# Substitutions in a minibinder against late blight resistance protein homolog R1A-3

The target comes from Solanaceae protein R1A-3, possibly as a single domain: MIFSIAGLQSLEYLELRDPDFNHYGEWCLGDITFLKLRELKLVNLGISRWDASEESFPQLETLVIKKPWFLEEIPLSFADIPTLKQIKLIFTPFCRNEYLVASAARIKKEVEENEGRDRIDLIIIEDGLGNIQKL

The starting design is an 87-residue minibinder: MKSRFIQTDDGILAVSKAKLSDGSFIELTNEFFYNESSGSLRSILKLPRIKGSSLNLEDFREILEVVSEEARIALELFSEMRKKRKQ

Predicted starting complex, target first:
């Protein structure tokens, strides 16, 4: 049985913010679906893992992760989201995470290998330093 | 669901309570913006301080159910605001 929350089907943009630096552990989306969501932004979020499928965000175009204190991996299932075209990682000088960068790069590479084209822009920004890196 | 809706300069602010699996209540702050040209709804959700535990799947579902009802109400409120502008 696929669980779908009808009001969430209206959202095209969702930003989740954690102003208090909580440590949430693992977030599992299960069968929750954001049918129309085009952009998901996670800001200052204290999760260490999240579990999602390509069915969680079937129309997602942009993933933004800003100030990811503990997260080291984006679910590889994001490579199966046909509309995904941008992953943007925004770090402060004190929170650069090479594992998360490698995870995002793996998703980009997986898409290129599976589809024969490089459709995902991986953008890395070090907020407060003015640095922009496109991979 | 116990919610307050406040019109802001740019949108609608919803403040709601959600009941977690341990029986405690948390307060959610969620700001909605509506683009009339595209018909798109945007949400900025501030997650609450959680003492001690990570959110489990049941807790996340409860939070998203609250957000879902807030979104439904916000769309109605945006529609009413549009009608008043045309009067």
């Amino acid at each position: 049985m696929i669980f779908s929350i009808a009001g969430l089907q209206s959202l095209e943009y969702l930003e989740l913010r954690d102003p208090d630096f909580n440590h949430y552990g693992e977030w599992c989306l299960g069968d929750i679906t954001f049918l129309k969501l085009r952009e998901l932004k996670l800001v200052n979020l204290g999760i260490s893992r999240w579990d999602a499928s390509e069915e969680s965000f079937p129309q997602l175009e942009t993933l933004v992760i800003k100030k990811p204190w503990f997260l080291e991996e984006i679910p590889l299932s994001f490579a199966d989201i046909p509309t995904l075209k941008q992953i943007k990682l925004i770090f402060t000088p004190f929170c650069r995470n090479e594992y998360l960068v490698a995870s995002a790069a793996r998703i980009k590479k997986e898409v290129e290998e599976n589809e024969g084209r490089d459709r995902i822009d991986l953008i890395i920004i070090e907020d407060g330093l003015g640095n922009i890196q496109k991979l | 669901m116990k919610s307050r809706f406040i019109q802001t300069d740019d949108g609608i602010l919803a403040v709601s309570k959600a009941k977690l699996s341990d029986g405690s209540f948390i307060e959610l702050t969620n700001e909605f913006f509506y683009n009339e040209s595209s018909g798109s709804l945007r949400s900025i959700l501030k997650l609450p301080r959680i003492k001690g535990s990570s959110l489990n799947l049941e807790d996340f579902r409860e939070i998203l159910e609250v957000v879902s009802e807030e979104a439904r109400i916000a769309l109605e409120l945006f529609s009413e605001m549009r009608k008043k502008r045309k009067q």

The binder's fourth strand pairs backbone to backbone with target E12 through R17. The loop that follows passes target D20, N22 and Y24, and the binder's helix covers a largely nonpolar surface that includes target I5, L8, W27, I32 and F34.

All structures and outcomes here come from computation, not measurement. Each mutant is compared with the parent sequence, the best design at that point, and every substitution is in the binder.

## 1. L47E/V67Y

Binder L47, in the loop, makes a backbone hydrogen bond with target R17 and rests against target Y24. Binder V67, in the helix, touches target L8.

The sequence containing L47E/V67Y is predicted to bind much more loosely. No reliable complex emerges. A charge beside the aromatic ring and extra bulk under the helix are both plausible causes.

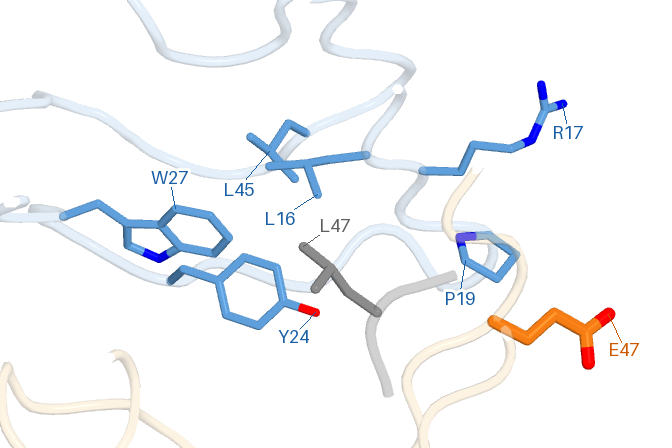
L47E near target R17 and Y24, with the mutant laid onto the parent's pose, the old side chain in gray, the new one in orange and target residues in blue. Throughout, dashed lines are the polar contacts of just the one model drawn; only those that persist from model to model count as bonds in the text.

## 2. R42L/S68T

Binder R42, on the pairing strand, lies against target Y13. Binder S68, in the helix, touches target I5 and L8 and hydrogen-bonds to the backbone of target G7.

Engineered into the parent sequence, R42L/S68T sharply loosens predicted binding, and the binder's placement becomes uncertain. Threonine's added methyl may not fit so near the target backbone, though losing the arginine could matter as much.

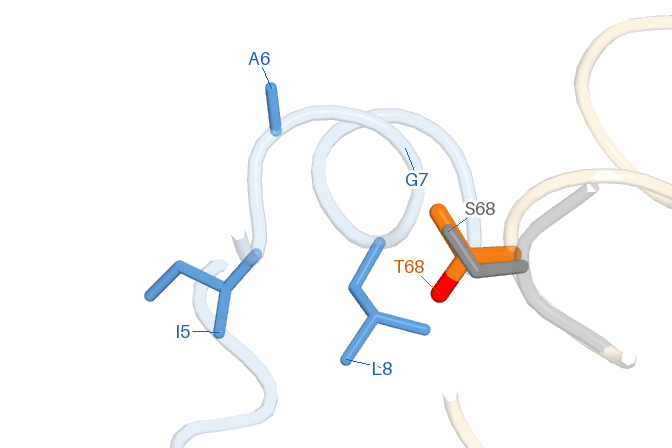
S68T with target I5, A6, G7 and L8.

## 3. R49P

Binder R49 sits in the loop against target D20.

Following R49P, predicted binding is reduced. Proline still touches D20, while binder L41 trades its contact with target S10 for a backbone hydrogen bond to target Y13. Removing a positive charge beside an aspartate, or stiffening the loop, may account for the decline.

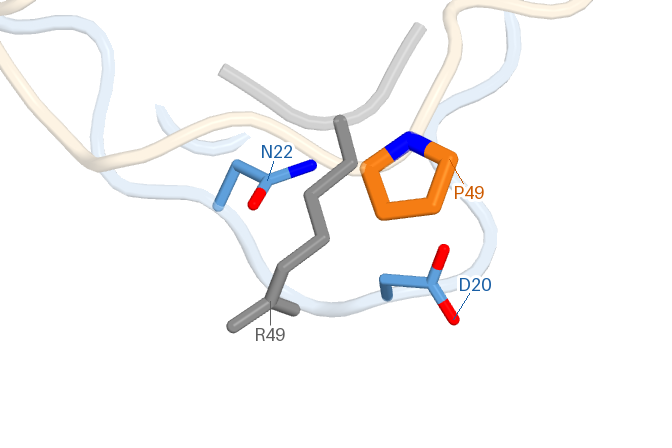
R49P with target D20 and N22.

## 4. L45F/L55P

Binder L45 forms backbone hydrogen bonds with target E15 and R17, and its side chain meets target L16. Binder L55, in the loop, touches target Y24.

With L45F/L55P included, the binder is expected to underperform the parent sequence. Both new residues keep the old contacts, so these offer no explanation. The ring may crowd the strand junction, or proline may strain the loop.

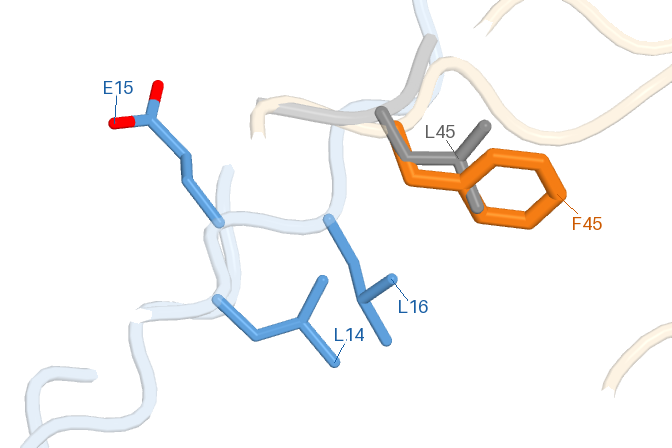
L45F with target L14, E15 and L16.

## 5. V67Y

This mutant changes only binder V67, the helix residue touching target L8.

V67Y probably makes a worse binder, by the prediction. Tyrosine reaches target L8, L11 and L14, but binder L41 loses target S10 and binder S43 loses target L11. The ring seems to gain contacts at the strand's expense. The decline is milder than in mutant 1, suggesting that L47E added harm there.

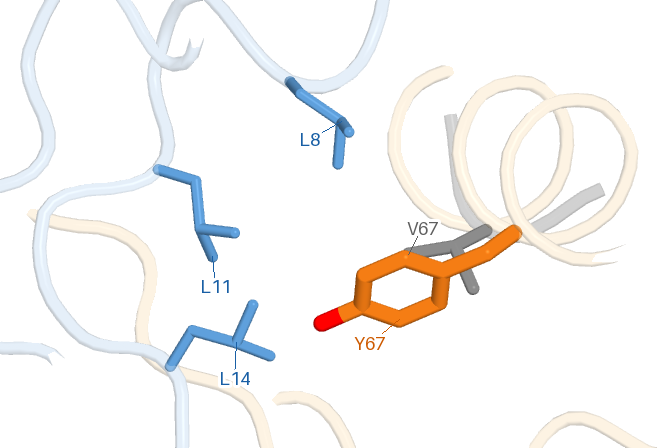
V67Y with target L8, L11 and L14.

## 6. K46M/I50M

Binder K46, on the strand, only grazes target R17. Binder I50, in the loop, touches target Y24 and hydrogen-bonds through its backbone to target N22.

For K46M/I50M, predicted binding holds steady. M46 lies against target R17 and P19, M50 keeps the isoleucine's contacts, and binder R49 gains a salt bridge to target D20. The added contacts bring no clear benefit, and the parent sequence stays.

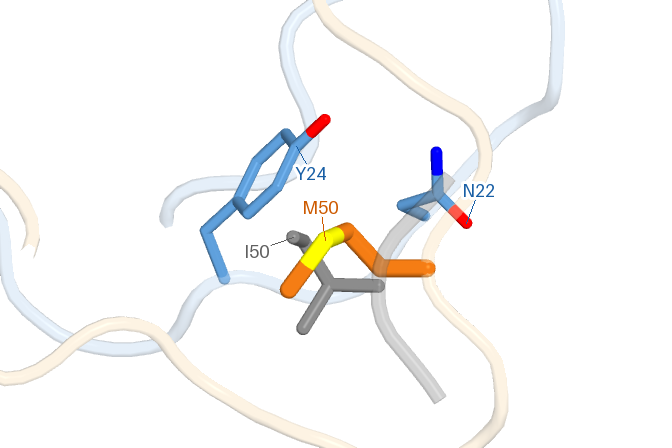
I50M with target N22 and Y24.

## 7. L55I/E65M

Binder L55 rests on target Y24, while binder E65, in the helix, barely reaches target I5.

The sequence containing L55I/E65M is predicted to bind more tightly and becomes the parent sequence. I55 stays on Y24, and M65 brushes target F3 and S4. Such similar contacts leave the gain unexplained. Isoleucine may fit the ring better, or methionine may suit this partly nonpolar edge better than a charge.

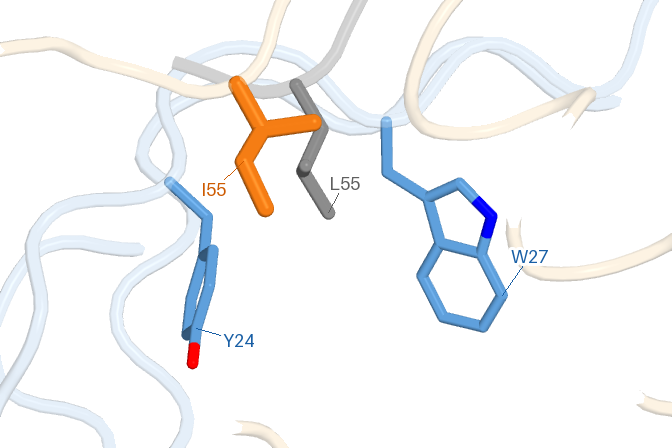
L55I with target Y24 and W27.

## 8. L45R/L47V

Binder L45 and L47 hydrogen-bond to the backbone at the end of the target strand, with their side chains on target L16 and Y24 respectively.

Introduced together, L45R and L47V greatly weaken predicted binding, leaving no dependable model of the complex. Arginine brings a charge to a nonpolar contact and valine shortens the reach toward Y24. Either could be responsible.

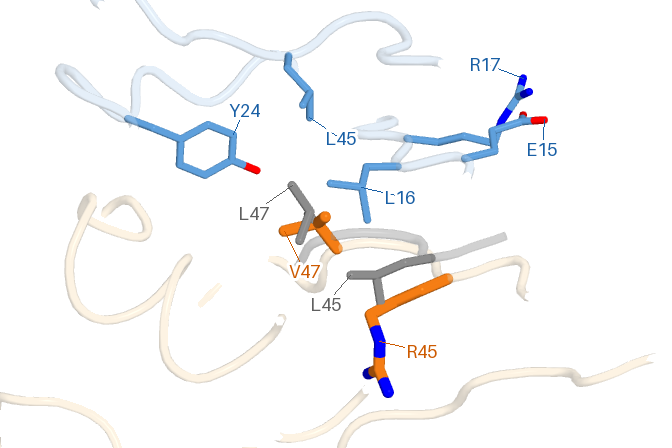
L45R and L47V with target E15, L16, R17, Y24 and L45.

## 9. I44A

Binder I44 lies across target E15 and R17, midway along the paired strands.

Following I44A, predicted binding falls steeply. Alanine only grazes E15. Binder S40 also loses the parent's hydrogen bond to target E12, and binder V67 loses target L8. Isoleucine favors strand geometry and can cover the aliphatic stems of charged side chains, so it probably steadies the whole pairing.

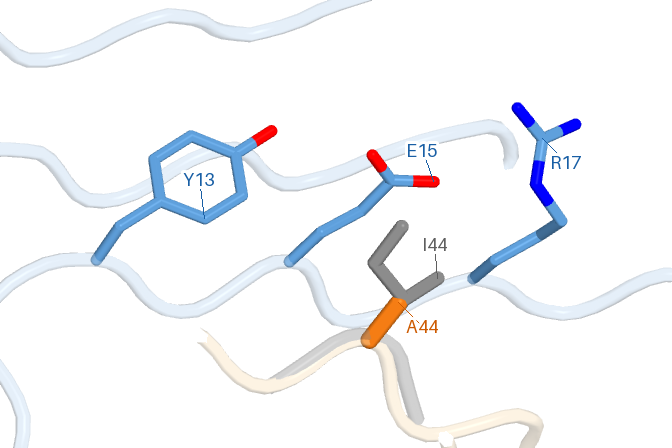
I44A with target Y13, E15 and R17.

## 10. L41I/L45I

Binder L41 touches target S10 and L11 and makes a backbone hydrogen bond with target E12. Binder L45 pairs with target E15 and R17 and meets target L16.

Carrying L41I/L45I, the binder is expected to fall far behind the parent sequence. The old contacts persist, I41 adds a backbone bond to target S10, and I45 reaches target L14. Binder N35 and S38 gain hydrogen bonds to target E12, while binder S40 loses its own and binder V67 leaves target L8. The contacts hardly explain so large a drop, though branching near the backbone may fit poorly at one or both positions.

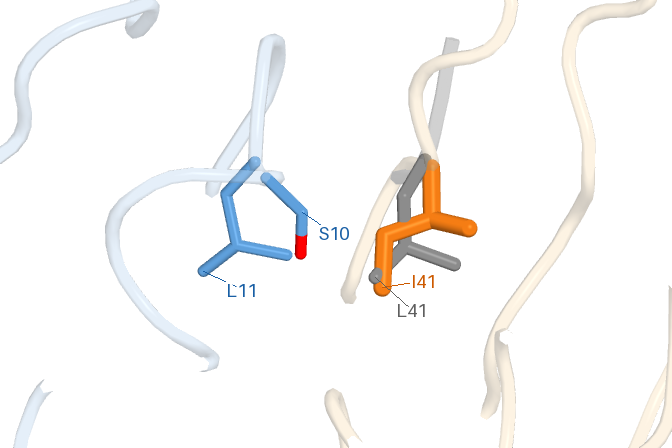
L41I with target S10 and L11.

## 11. S43F/E69V

Binder S43 touches target L11 and forms backbone hydrogen bonds with target Y13 and E15. Binder E69, in the helix, has no consistent target contact.

The prediction marks S43F/E69V as probably a far worse binder, with no trustworthy pose. Phenylalanine may be too large to let the strands close, although E69V could also destabilize the helix.

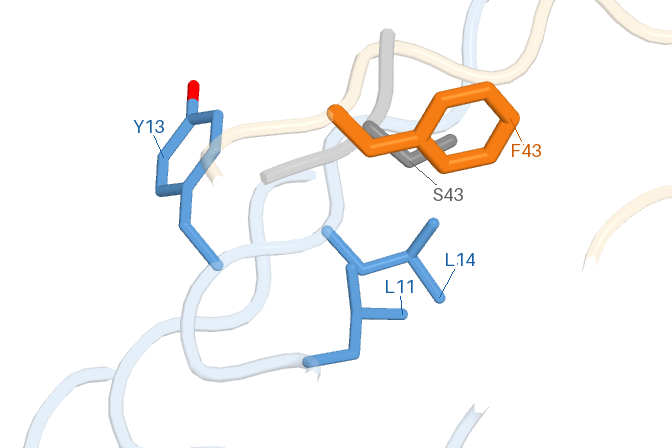
S43F with target L11, Y13 and L14.

## 12. F32P

Binder F32, on the third strand, makes only glancing contact with target L11.

With F32P, predicted binding deteriorates severely, and no convincing complex forms. Proline lacks the amide hydrogen used in sheet pairing and removes a large nonpolar side chain, so the damage is likely to the binder's own fold.

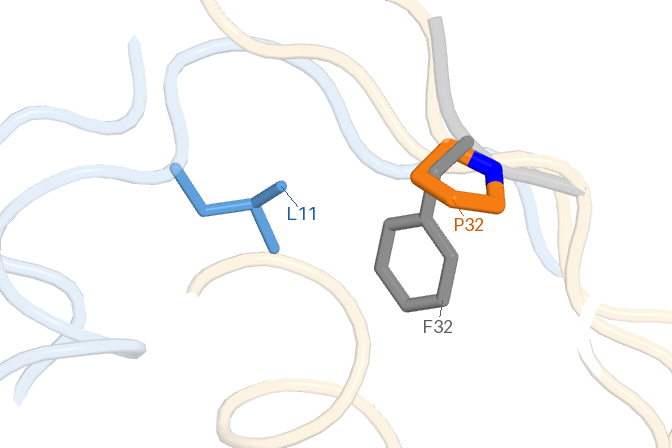
F32P with target L11.

## 13. L41R/S43Q

Binder L41 and S43 both touch target L11, and their backbones pair with target E12, Y13 and E15.

The sequence containing L41R/S43Q is predicted to bind far more loosely, without a well-defined pose. Long polar side chains probably suit this nonpolar spot poorly. Both mutants that enlarge position 43 fare badly, but each carries a second substitution.

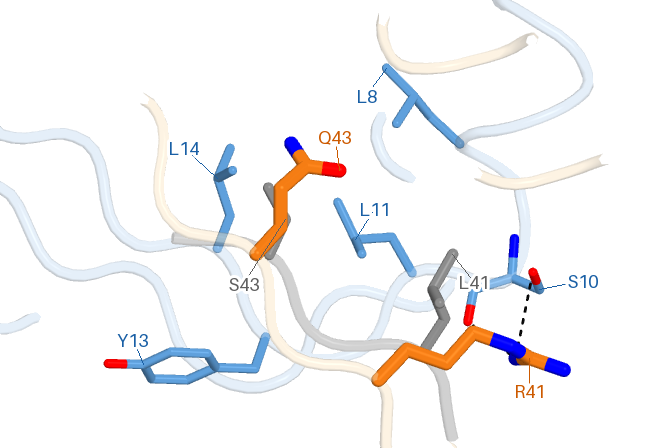
L41R and S43Q with target L8, S10, L11, Y13 and L14.

## 14. L45Y/F60L

Binder L45 meets target L16 within the strand pairing. Binder F60, in the helix, lies against target Y24 and W27.

Built into the parent sequence, L45Y/F60L drastically loosens predicted binding, and the docking is unreliable. Tyrosine may crowd the strands, while leucine gives up a ring beside two target aromatics. Every mutant that replaces binder L45 has declined, which hints at a close fit for leucine, though none changes it alone.

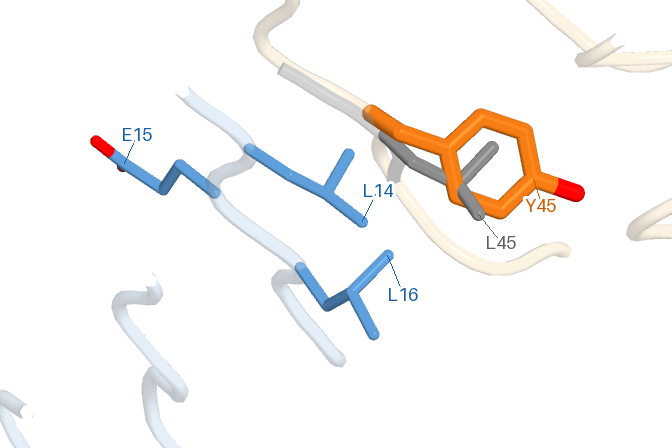
L45Y with target L14, E15 and L16.

## 15. S40L

Binder S40, at the start of the pairing strand, hydrogen-bonds to target E12.

Following S40L, predicted binding is enhanced, and this mutant becomes the parent sequence. Leucine lies against target S10, E12 and K36, while binder N35 and S38 take over hydrogen bonding to E12. Those two bonds also appeared in mutant 10, so the gain more likely reflects leucine covering the aliphatic parts of these polar residues.

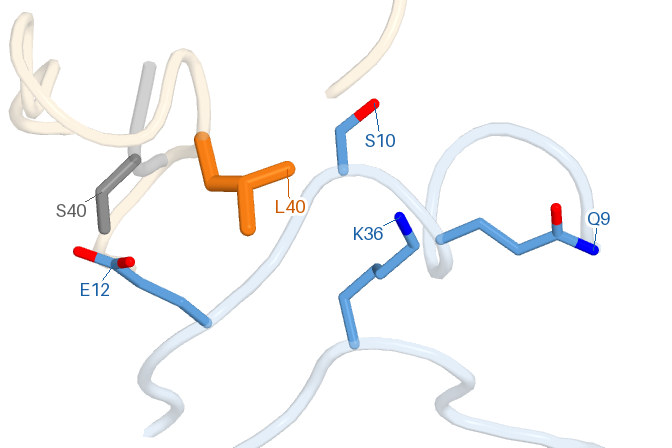
S40L with target Q9, S10, E12 and K36.

## 16. K46L/I55M

Binder K46 skims target R17, and binder I55 rests on target Y24.

With K46L/I55M included, the binder is expected to track the parent sequence closely. L46 remains marginal to R17, and M55 keeps the Y24 contact while adding a backbone hydrogen bond to it. Both positions appear to tolerate these nonpolar replacements, and neither is carried forward.

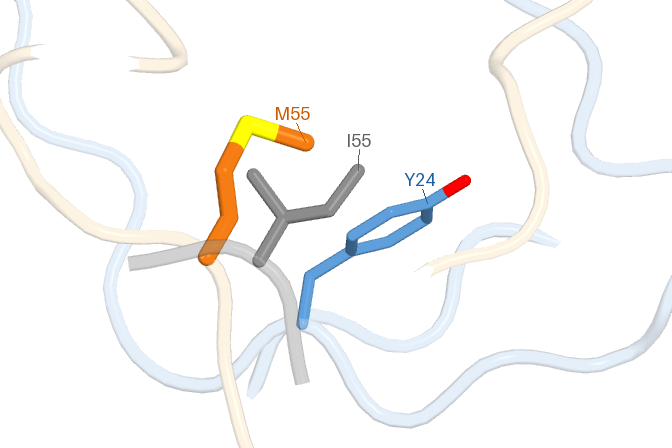
I55M with target Y24.

## The final design and what the target wants

The best design is mutant 15, which carries S40L/L55I/E65M and is predicted to bind far better than the start: MKSRFIQTDDGILAVSKAKLSDGSFIELTNEFFYNESSGLLRSILKLPRIKGSSINLEDFREILMVVSEEARIALELFSEMRKKRKQ

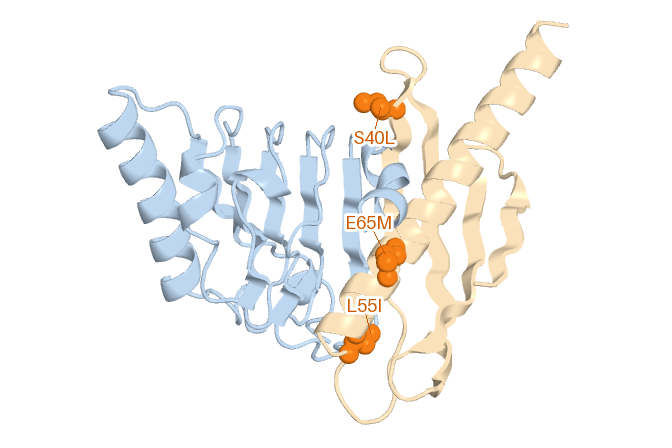
The final complex, with the target in pale blue, the binder in pale orange and the side chains of S40L, L55I and E65M as orange spheres.

The predictions favor an intact binder strand paired with target S10 through R17. The clearest preferences, from single substitutions, are leucine over serine at binder 40 and isoleucine over alanine at 44, both covering polar target side chains. Paired substitutions suggest keeping leucine at 41 and 45 and a small residue at 43.

In the binder's loop, the models favor arginine over proline at 49, beside target D20, and retain nonpolar residues at 47, 50 and 55 around target Y24. Position 46 appears permissive. In the helix, the best design keeps F60 on target W27, L64 on target I32 and F34, and compact V67 and S68 by target L8. Its I55 and M65 are supported only as a pair.

The predictions argue against proline at binder 32 and tyrosine at 67 and, less certainly, against bulk or charge where the strand meets target L11 and L16. Additional contacts alone do not reliably improve predicted binding.